# Side-chain choices in a minibinder for an NTF2 family protein

The starting design is a 93-residue minibinder modelled against a bacterial nuclear transport factor 2 (NTF2) family protein.

Target sequence: MTVLFDDRSDDELLLIFEPMMENCLAGSNEIDHARHVRDFTDRLRNIVTRENLESQCADYQPRLGRFGKREFVCLFRRESSVAVVWRQFFTNSEDEFVNQANFVLVDGRVLIDHCLVC

Starting binder sequence: SLRRLIARLLASTDEEEQRRLARELLRRVFGVEPTEQRAKMVVNFAAQLRRRARAAIASGSASSAEAEREAEEQLEDMLRGGSWVIARAPSSQ

Here is the predicted structure of the unmutated complex.
Amino acid sequence: MTVLFDDRSDDELLLIFEPMMENCLAGSNEIDHARHVRDFTDRLRNIVTRENLESQCADYQPRLGRFGKREFVCLFRRESSVAVVWRQFFTNSEDEFVNQANFVLVDGRVLIDHCLVC
Amino acid sequence: SLRRLIARLLASTDEEEQRRLARELLRRVFGVEPTEQRAKMVVNFAAQLRRRARAAIASGSASSAEAEREAEEQLEDMLRGGSWVIARAPSSQ
Repeated sequence: MTVLFDDRSDDELLLIFEPMMENCLAGSNEIDHARHVRDFTDRLRNIVTRENLESQCADYQPRLGRFGKREFVCLFRRESSVAVVWRQFFTNSEDEFVNQANFVLVDGRVLIDHCLVC
Repeated sequence: SLRRLIARLLASTDEEEQRRLARELLRRVFGVEPTEQRAKMVVNFAAQLRRRARAAIASGSASSAEAEREAEEQLEDMLRGGSWVIARAPSSQ
């Protein structure tokens, strides 16, 4: 399982992770549940229901707008996962936010198992 | 403890108490005053977990004790391991 992550450089891993995060955030921006959870583990999908997503969007979008650019900061390798940290912006704020996500390998597929923007 | 608050929330039948406990849980986990929307999210998720627990007991797939433990674990997992946008102004106290 960890062999796939261990076999790849940081840049190669980011080529995998970046489009996954881009899709995840686009799904949130559009309030499109199927798109948002496309790459989630079953565990995370059970938590992030359509109602959950709609409620979170109703909370952050009026104040912050939409997710904007991300700037990679660092990644952390674990035995069975990789955590990634980005600097995250929103369209209606000048503040910098942290976007942290945990990527795991499940049956040969890379999935998102955690995401926190704060 | 967080698990004690979770157990109280899952056992509560009073909406006002449920919202109060949800706010306290969110304060403890995130360190900021939660919005009303976030408190509602926690209350709604707890209601979903209660329905899943009742279904598991009714189908015989879990004892009452197992279903209660699973619901508590799932609520804690939602709070600590879920997907969140915690959006507050940097100048807020």

A short binder strand pairs with a target strand through backbone hydrogen bonds, from Trp84 to target Cys115 and Val117, and from Ile86 to target Val117. Between them, Val85 rests against target Tyr60. The backbone of Gly81, Gly82, Ser83, Val85 and Ala87 adds further hydrogen bonds.

Two binder helices also meet the target. Gln37 and Arg38 of helix 3 join the loop residue Thr35 around target Asp59, while Met41 lies against target Ser55 and Gln56. In helix 4, Asp77 forms a salt bridge with target Arg43, and Met78 touches target Ile47.

All structures here are computed rather than measured, as is every verdict on whether a mutation strengthens or weakens binding. Each mutant is built on and compared with the reference, the best design so far. Residues belong to the binder unless labelled as the target's.

## 1. R52S+V85D

R52S+V85D is predicted to destabilize the complex greatly. In the reference, Arg52 only grazes target Asn46, whereas Val85 sits against target Tyr60. The mutant has no reliable bound model, but the cost of burying a carboxylate in place of valine is a plausible cause. The starting design remains the reference.

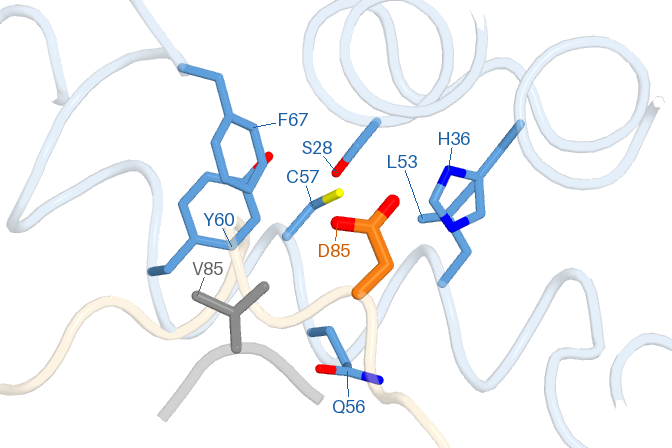
V85D overlaid on the reference pose, with the old side chain gray, the new one orange and target residues, including Gln56 and Tyr60, blue. Here and below, any dashes link polar atoms that lie close in one sampled model; a bond that most other predictions lack is treated as absent in the text.

## 2. W84N+R88W

Predicted affinity is much lower for W84N+R88W, which is set aside. Trp84 normally pairs with the target strand, and Arg88 has only a marginal contact with target Arg63. The mutant cannot be placed with confidence. Asparagine favors strands less than tryptophan does and offers less surface, which may undermine the pairing.

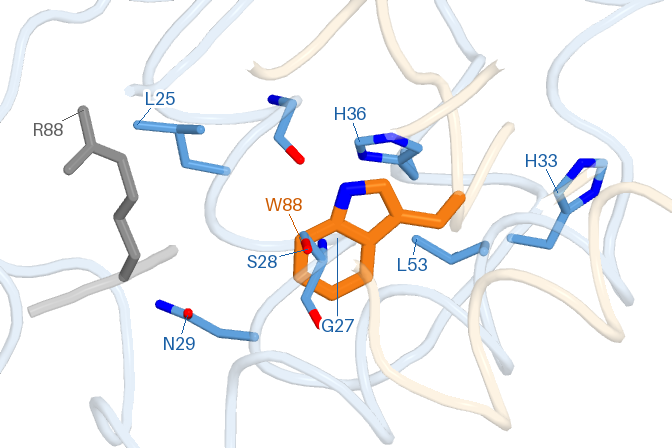
R88W overlaid on the reference pose, with target Leu25, His33 and His36 among the residues drawn.

## 3. W84V+A87Q

W84V+A87Q also has far lower predicted affinity and is dropped. Its pose is too uncertain to show whether the strand pairing, or the backbone bond from position 87 to target Arg63, survives. Valine suits strands, so the two replacements of Trp84 together suggest that its large ring matters, although neither is tested alone.

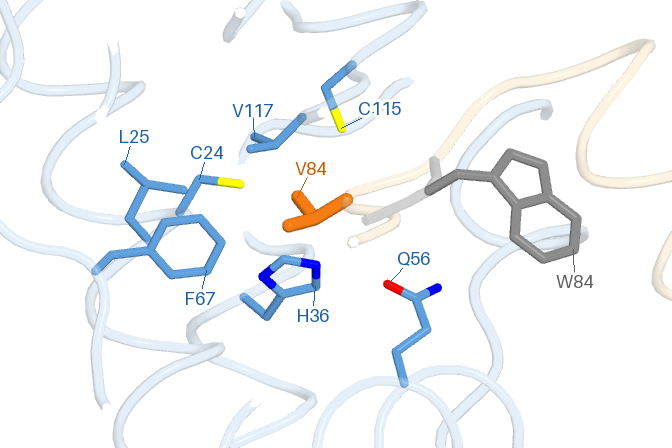
W84V with target residues including Gln56, Cys115 and Val117.

## 4. A87D+A89R

A87D+A89R is predicted to stabilize the complex and becomes the reference. Ala87 reaches target Arg63 through a backbone hydrogen bond, whereas Asp87 lies against it and forms a salt bridge. Ala89 has no lasting contact, but Arg89 forms a hydrogen bond to target Ser93, a salt bridge with target Asp95 and a contact with target Phe97, while also approaching the like charge of target Arg63. Arg88 now meets target Cys118. Better charge pairing may explain the gain, but the two contributions cannot be separated.

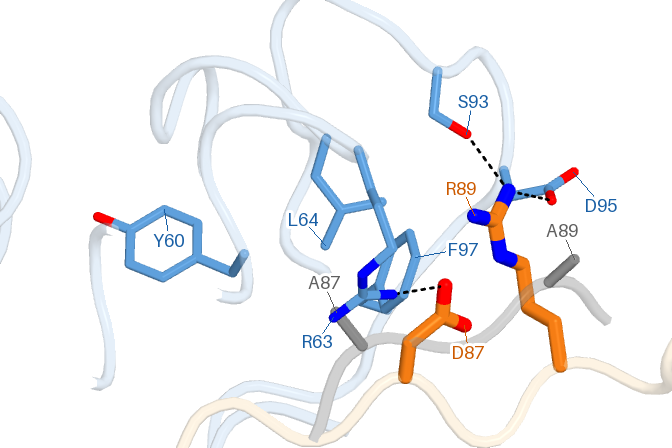
A87D+A89R with target residues including Arg63, Ser93, Asp95 and Phe97.

## 5. T35W+F45W

With T35W+F45W, predicted affinity is much lower, and the reference stands. Trp35 touches target Asp59 and Arg63 but loses threonine's hydrogen bond to the aspartate. Trp45, like Phe45, scarcely reaches the target, and Val85 loses contact with target Val117. The bulky rings may disturb how helix 3 and the strand are seated.

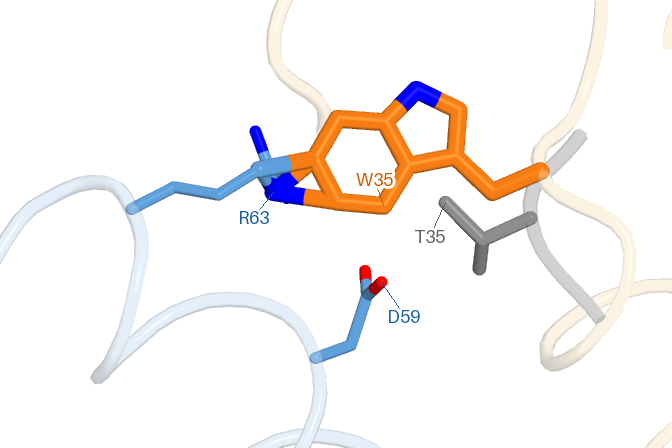
T35W with target Asp59 and Arg63.

## 6. T35N+D87V

T35N+D87V is predicted to destabilize the complex and is not kept. Asn35 preserves the hydrogen bond to target Asp59 but not the packing. Val87 exchanges the salt bridge for nonpolar contacts with target Leu64 and Phe97, and Arg88 leaves target Cys118. The added hydrophobic contact apparently does not repay these losses.

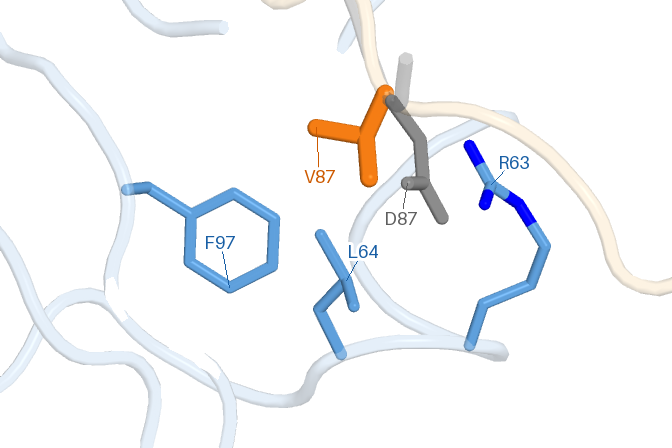
D87V with target Arg63, Leu64 and Phe97.

## 7. M78L+I86A

M78L+I86A lowers predicted affinity sharply and is discarded. Leu78 only brushes target Ile47, where methionine is well seated. Ala86 keeps the backbone pairing and touches target Cys118. Despite some new contacts elsewhere, target Arg43 loses its packing with Asp77 and its hydrogen bond to Gly81. A shifted helix 4 and alanine's weaker preference for strands could both contribute.

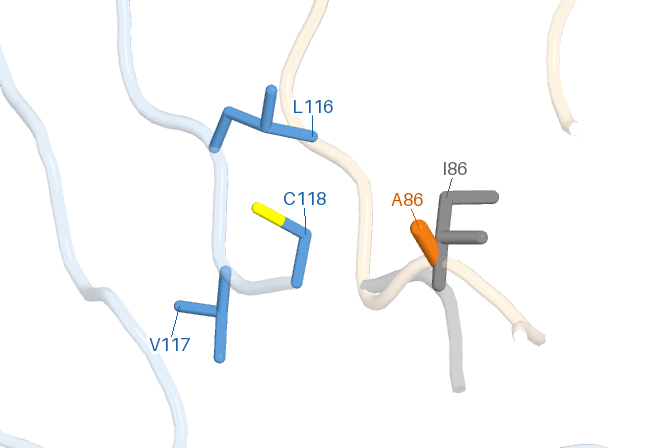
I86A with target Leu116, Val117 and Cys118.

## 8. D77L+R88Y

D77L+R88Y is predicted to destabilize the complex severely, so the reference is unchanged. The mutations replace the partners of target Arg43 and Cys118, respectively. No dependable pose emerges, but leucine cannot reproduce the Asp77 salt bridge, which may account for part of the loss.

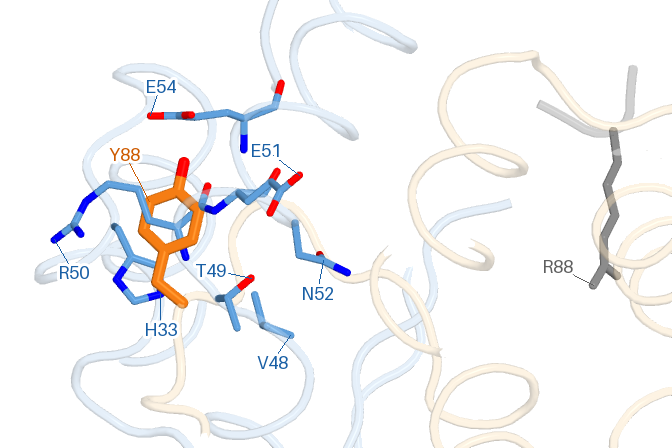
R88Y overlaid on the reference pose, with target Val48, Thr49 and Arg50 among the residues drawn.

## 9. F45L+I86V

Predicted affinity is far lower for F45L+I86V, and neither mutation is kept. Phe45 barely reaches target Asn46 and Ile47, and Ile86 pairs through backbone atoms that valine also has. These contacts do not explain the result, and the mutant's own pose is uncertain.

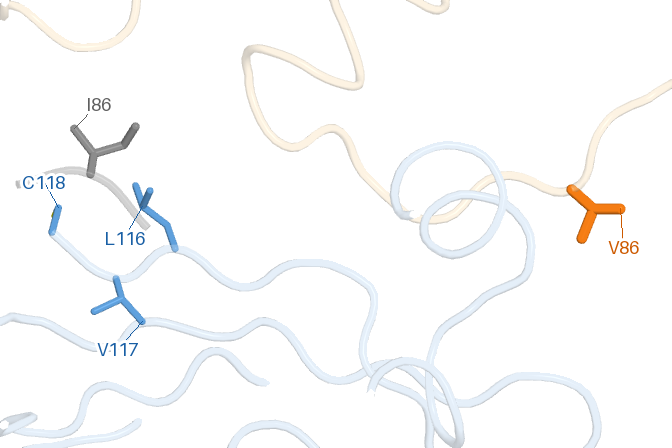
I86V overlaid on the reference pose, with target Leu116, Val117 and Cys118.

## 10. M78H+G81I

M78H+G81I is predicted to destabilize the complex strongly and is dropped. In the reference, Met78 rests on target Ile47 and the Gly81 backbone bonds to target Arg43. Without a trustworthy mutant pose, the explanation is tentative: histidine is more polar and less flexible than methionine, and isoleucine may crowd a close backbone approach.

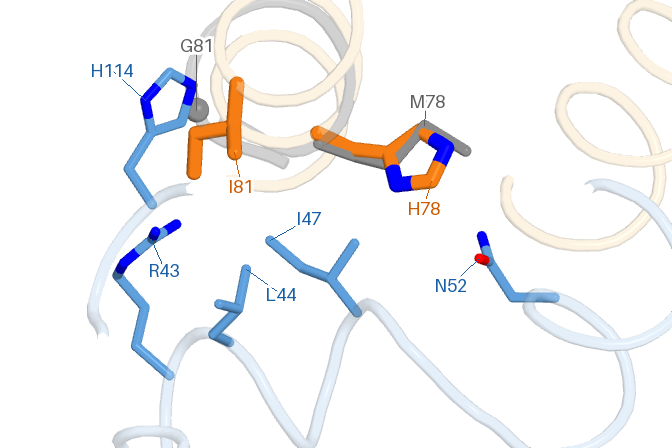
M78H+G81I overlaid on the reference pose, with target residues including Arg43, Ile47 and His114.

## 11. R89T

R89T gives higher predicted affinity and is carried forward. Thr89 makes no persistent target contact, giving up even the salt bridge with target Asp95. Meanwhile Asp87 gains contact with target Phe97, Arg88 leaves target Cys118, and Arg38 now lies near target Arg63. Removing the positive charge at position 89 from beside target Arg63 may outweigh the lost interactions. A residue with many contacts is not necessarily a favorable one.

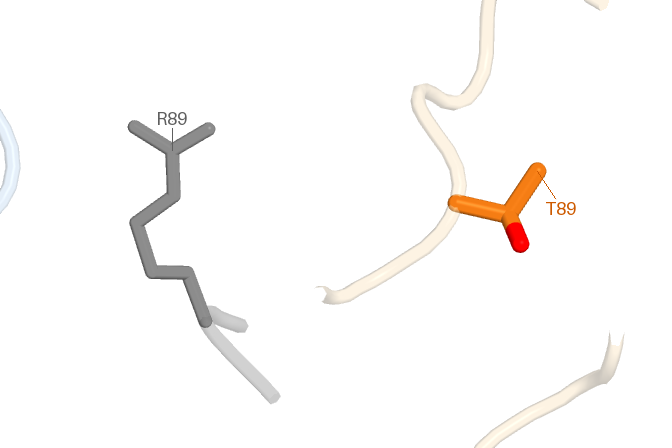
R89T with the old binder overlaid on the new pose and no target residue close enough to draw.

## 12. R38L+R80L

R38L+R80L is predicted to stabilize the complex and becomes the reference. Arg38 pairs with target Asp59 but sits near target Arg63, whereas Leu38 lies against the aspartate with no charge to be repelled. Position 80 only skims target His114 before and after. Gly82 loses its bond to that histidine, but Met41, Arg88 and Thr89 gain contacts with target Asn52, Cys118 and Asp95, respectively. Relief of repulsion is again plausible, although either mutation could be responsible.

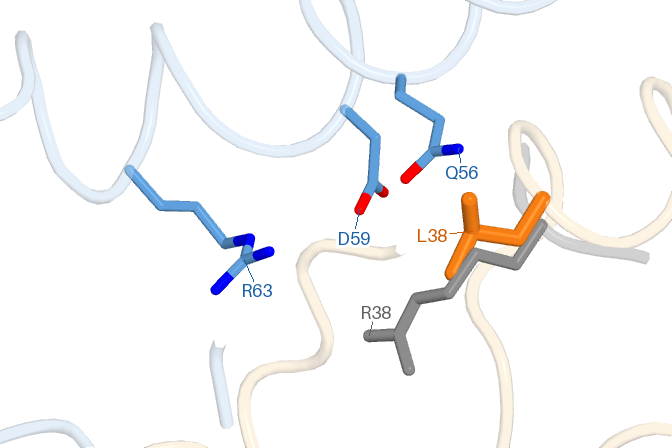
R38L with target Gln56, Asp59 and Arg63.

## 13. D77W

D77W has lower predicted affinity, so Asp77 stays. Tryptophan still lies against target Arg43 but cannot form the salt bridge, and new backbone bonds from Gly81 and Gly82 do not compensate. This single mutation, consistent with the earlier leucine mutant, suggests that negative charge is valuable here.

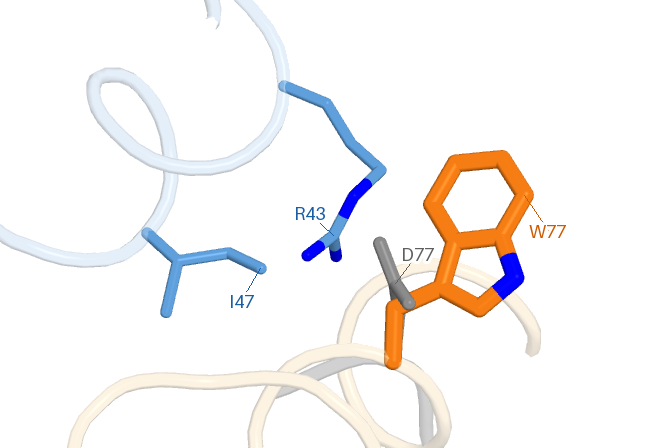
D77W with target Arg43 and Ile47.

## 14. R52E+D87E

R52E+D87E is predicted to destabilize the complex and is set aside. Glu52 loses a faint contact with target Asn46. Glu87 retains the salt bridge with target Arg63 but brings its charge near target Asp95, and Thr89 leaves target Asp95 and Phe97. The extra methylene may carry the carboxylate too far, though an effect of R52E cannot be excluded.

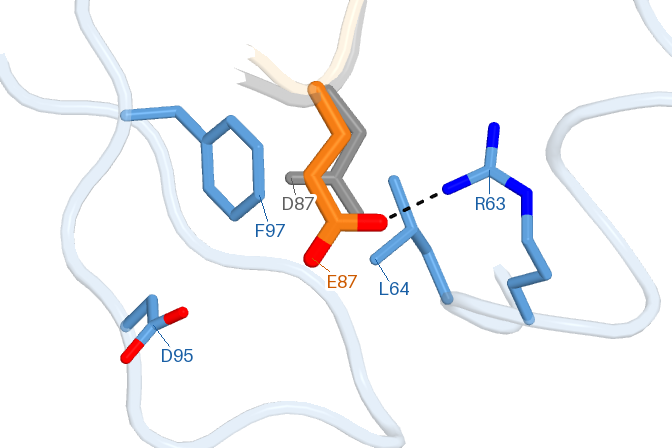
D87E with target Arg63, Leu64, Asp95 and Phe97.

## 15. L38A+I86W

For L38A+I86W, predicted affinity is much lower, and the reference holds. Leu38 normally contacts target Asp59, and Ile86 pairs with target Val117, but the mutant's placement is unreliable. Alanine offers less packing surface, and tryptophan may fit poorly beside the target strand. Both smaller and larger replacements of Ile86 accompany large losses, hinting at a specific shape requirement, though each comes with a second mutation.

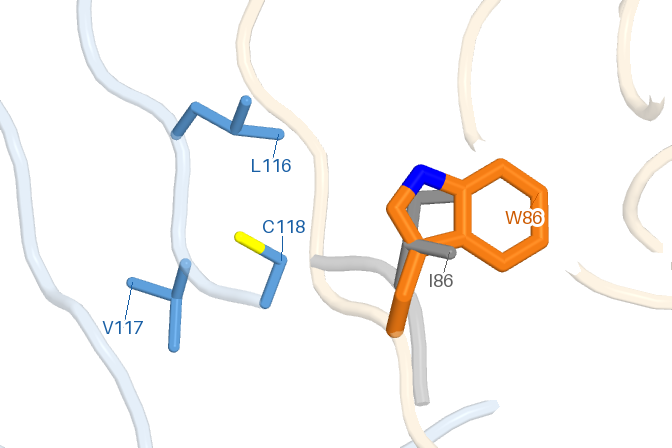
I86W with target Leu116, Val117 and Cys118.

## 16. V85Y+T89H

V85Y+T89H is predicted to destabilize the complex greatly and is not adopted. Tyr85 keeps valine's contacts, adds packing with target Gln56 and Phe67, and forms a hydrogen bond to target His36. His89 retains little of threonine's contact with target Asp95 and none with target Phe97. The contacts do not readily explain so large a loss, although tyrosine may be too bulky for its site.

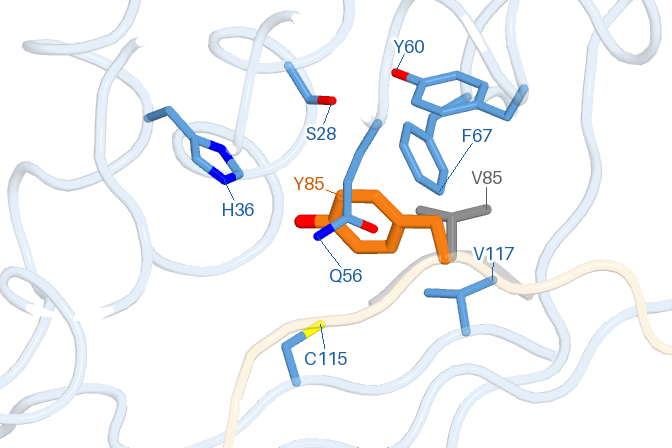
V85Y with target residues including His36, Gln56, Tyr60 and Phe67.

## 17. G81S+D87Q

Predicted affinity is lower for G81S+D87Q, leaving the reference in place. Ser81 preserves the backbone bond to target Arg43. Gln87 touches target Arg63, Leu64 and Phe97 but replaces the salt bridge with a hydrogen bond, while Arg88 and Thr89 lose contact with target Cys118 and Asp95. The valine, glutamate and glutamine mutants all fit a preference for a short acidic side chain at position 87, although none isolates it.

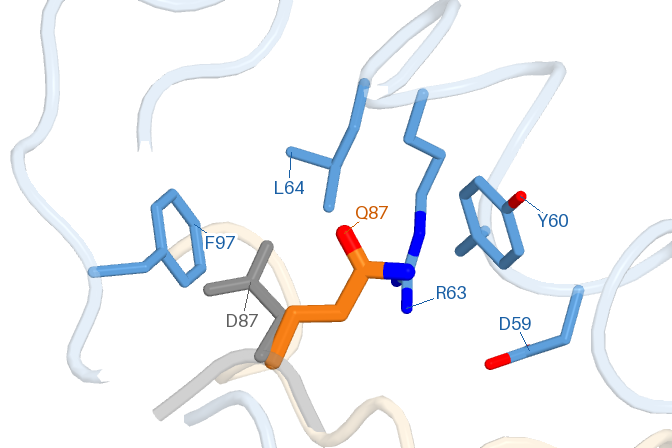
D87Q with target residues including Arg63, Leu64 and Phe97.

## What the target wants from a binder

The best design overall is mutant 12, which differs from the start by R38L+R80L+A87D+A89T. Its predicted affinity is far higher than that of the starting design, and its interface is modelled with confidence.

Final binder sequence: SLRRLIARLLASTDEEEQRRLARELLRRVFGVEPTEQLAKMVVNFAAQLRRRARAAIASGSASSAEAEREAEEQLEDMLLGGSWVIDRTPSSQ

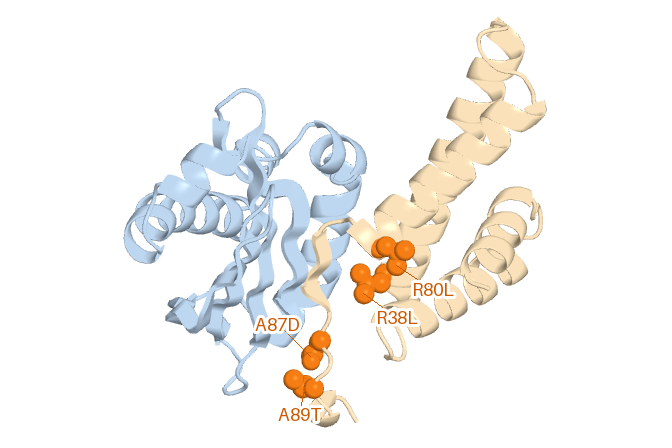
The final complex, with the target pale blue, the binder pale orange and the side chains that differ from the start as orange spheres.

The predictions favor a binder strand that pairs with target Cys115 and Val117. It carries a large aromatic residue at position 84, a compact nonpolar one at 85 against target Tyr60, and isoleucine at 86. On either side, aspartates at 77 and 87 meet target Arg43 and Arg63. Thr35 supplies a hydrogen bond to target Asp59, Leu38 and Met41 pack along the same target helix, Met78 covers target Ile47, and the Gly81 backbone bonds to target Arg43. Only positions 77 and 89 are tested singly, so the other preferences are less certain.

The predictions disfavor neutral replacements for the two aspartates, a longer acid near target Asp95, and changes in the size or polarity of the strand side chains. Near target Arg63, they favor uncharged residues such as Leu38 and Thr89 over arginine, even where arginine can make a salt bridge of its own.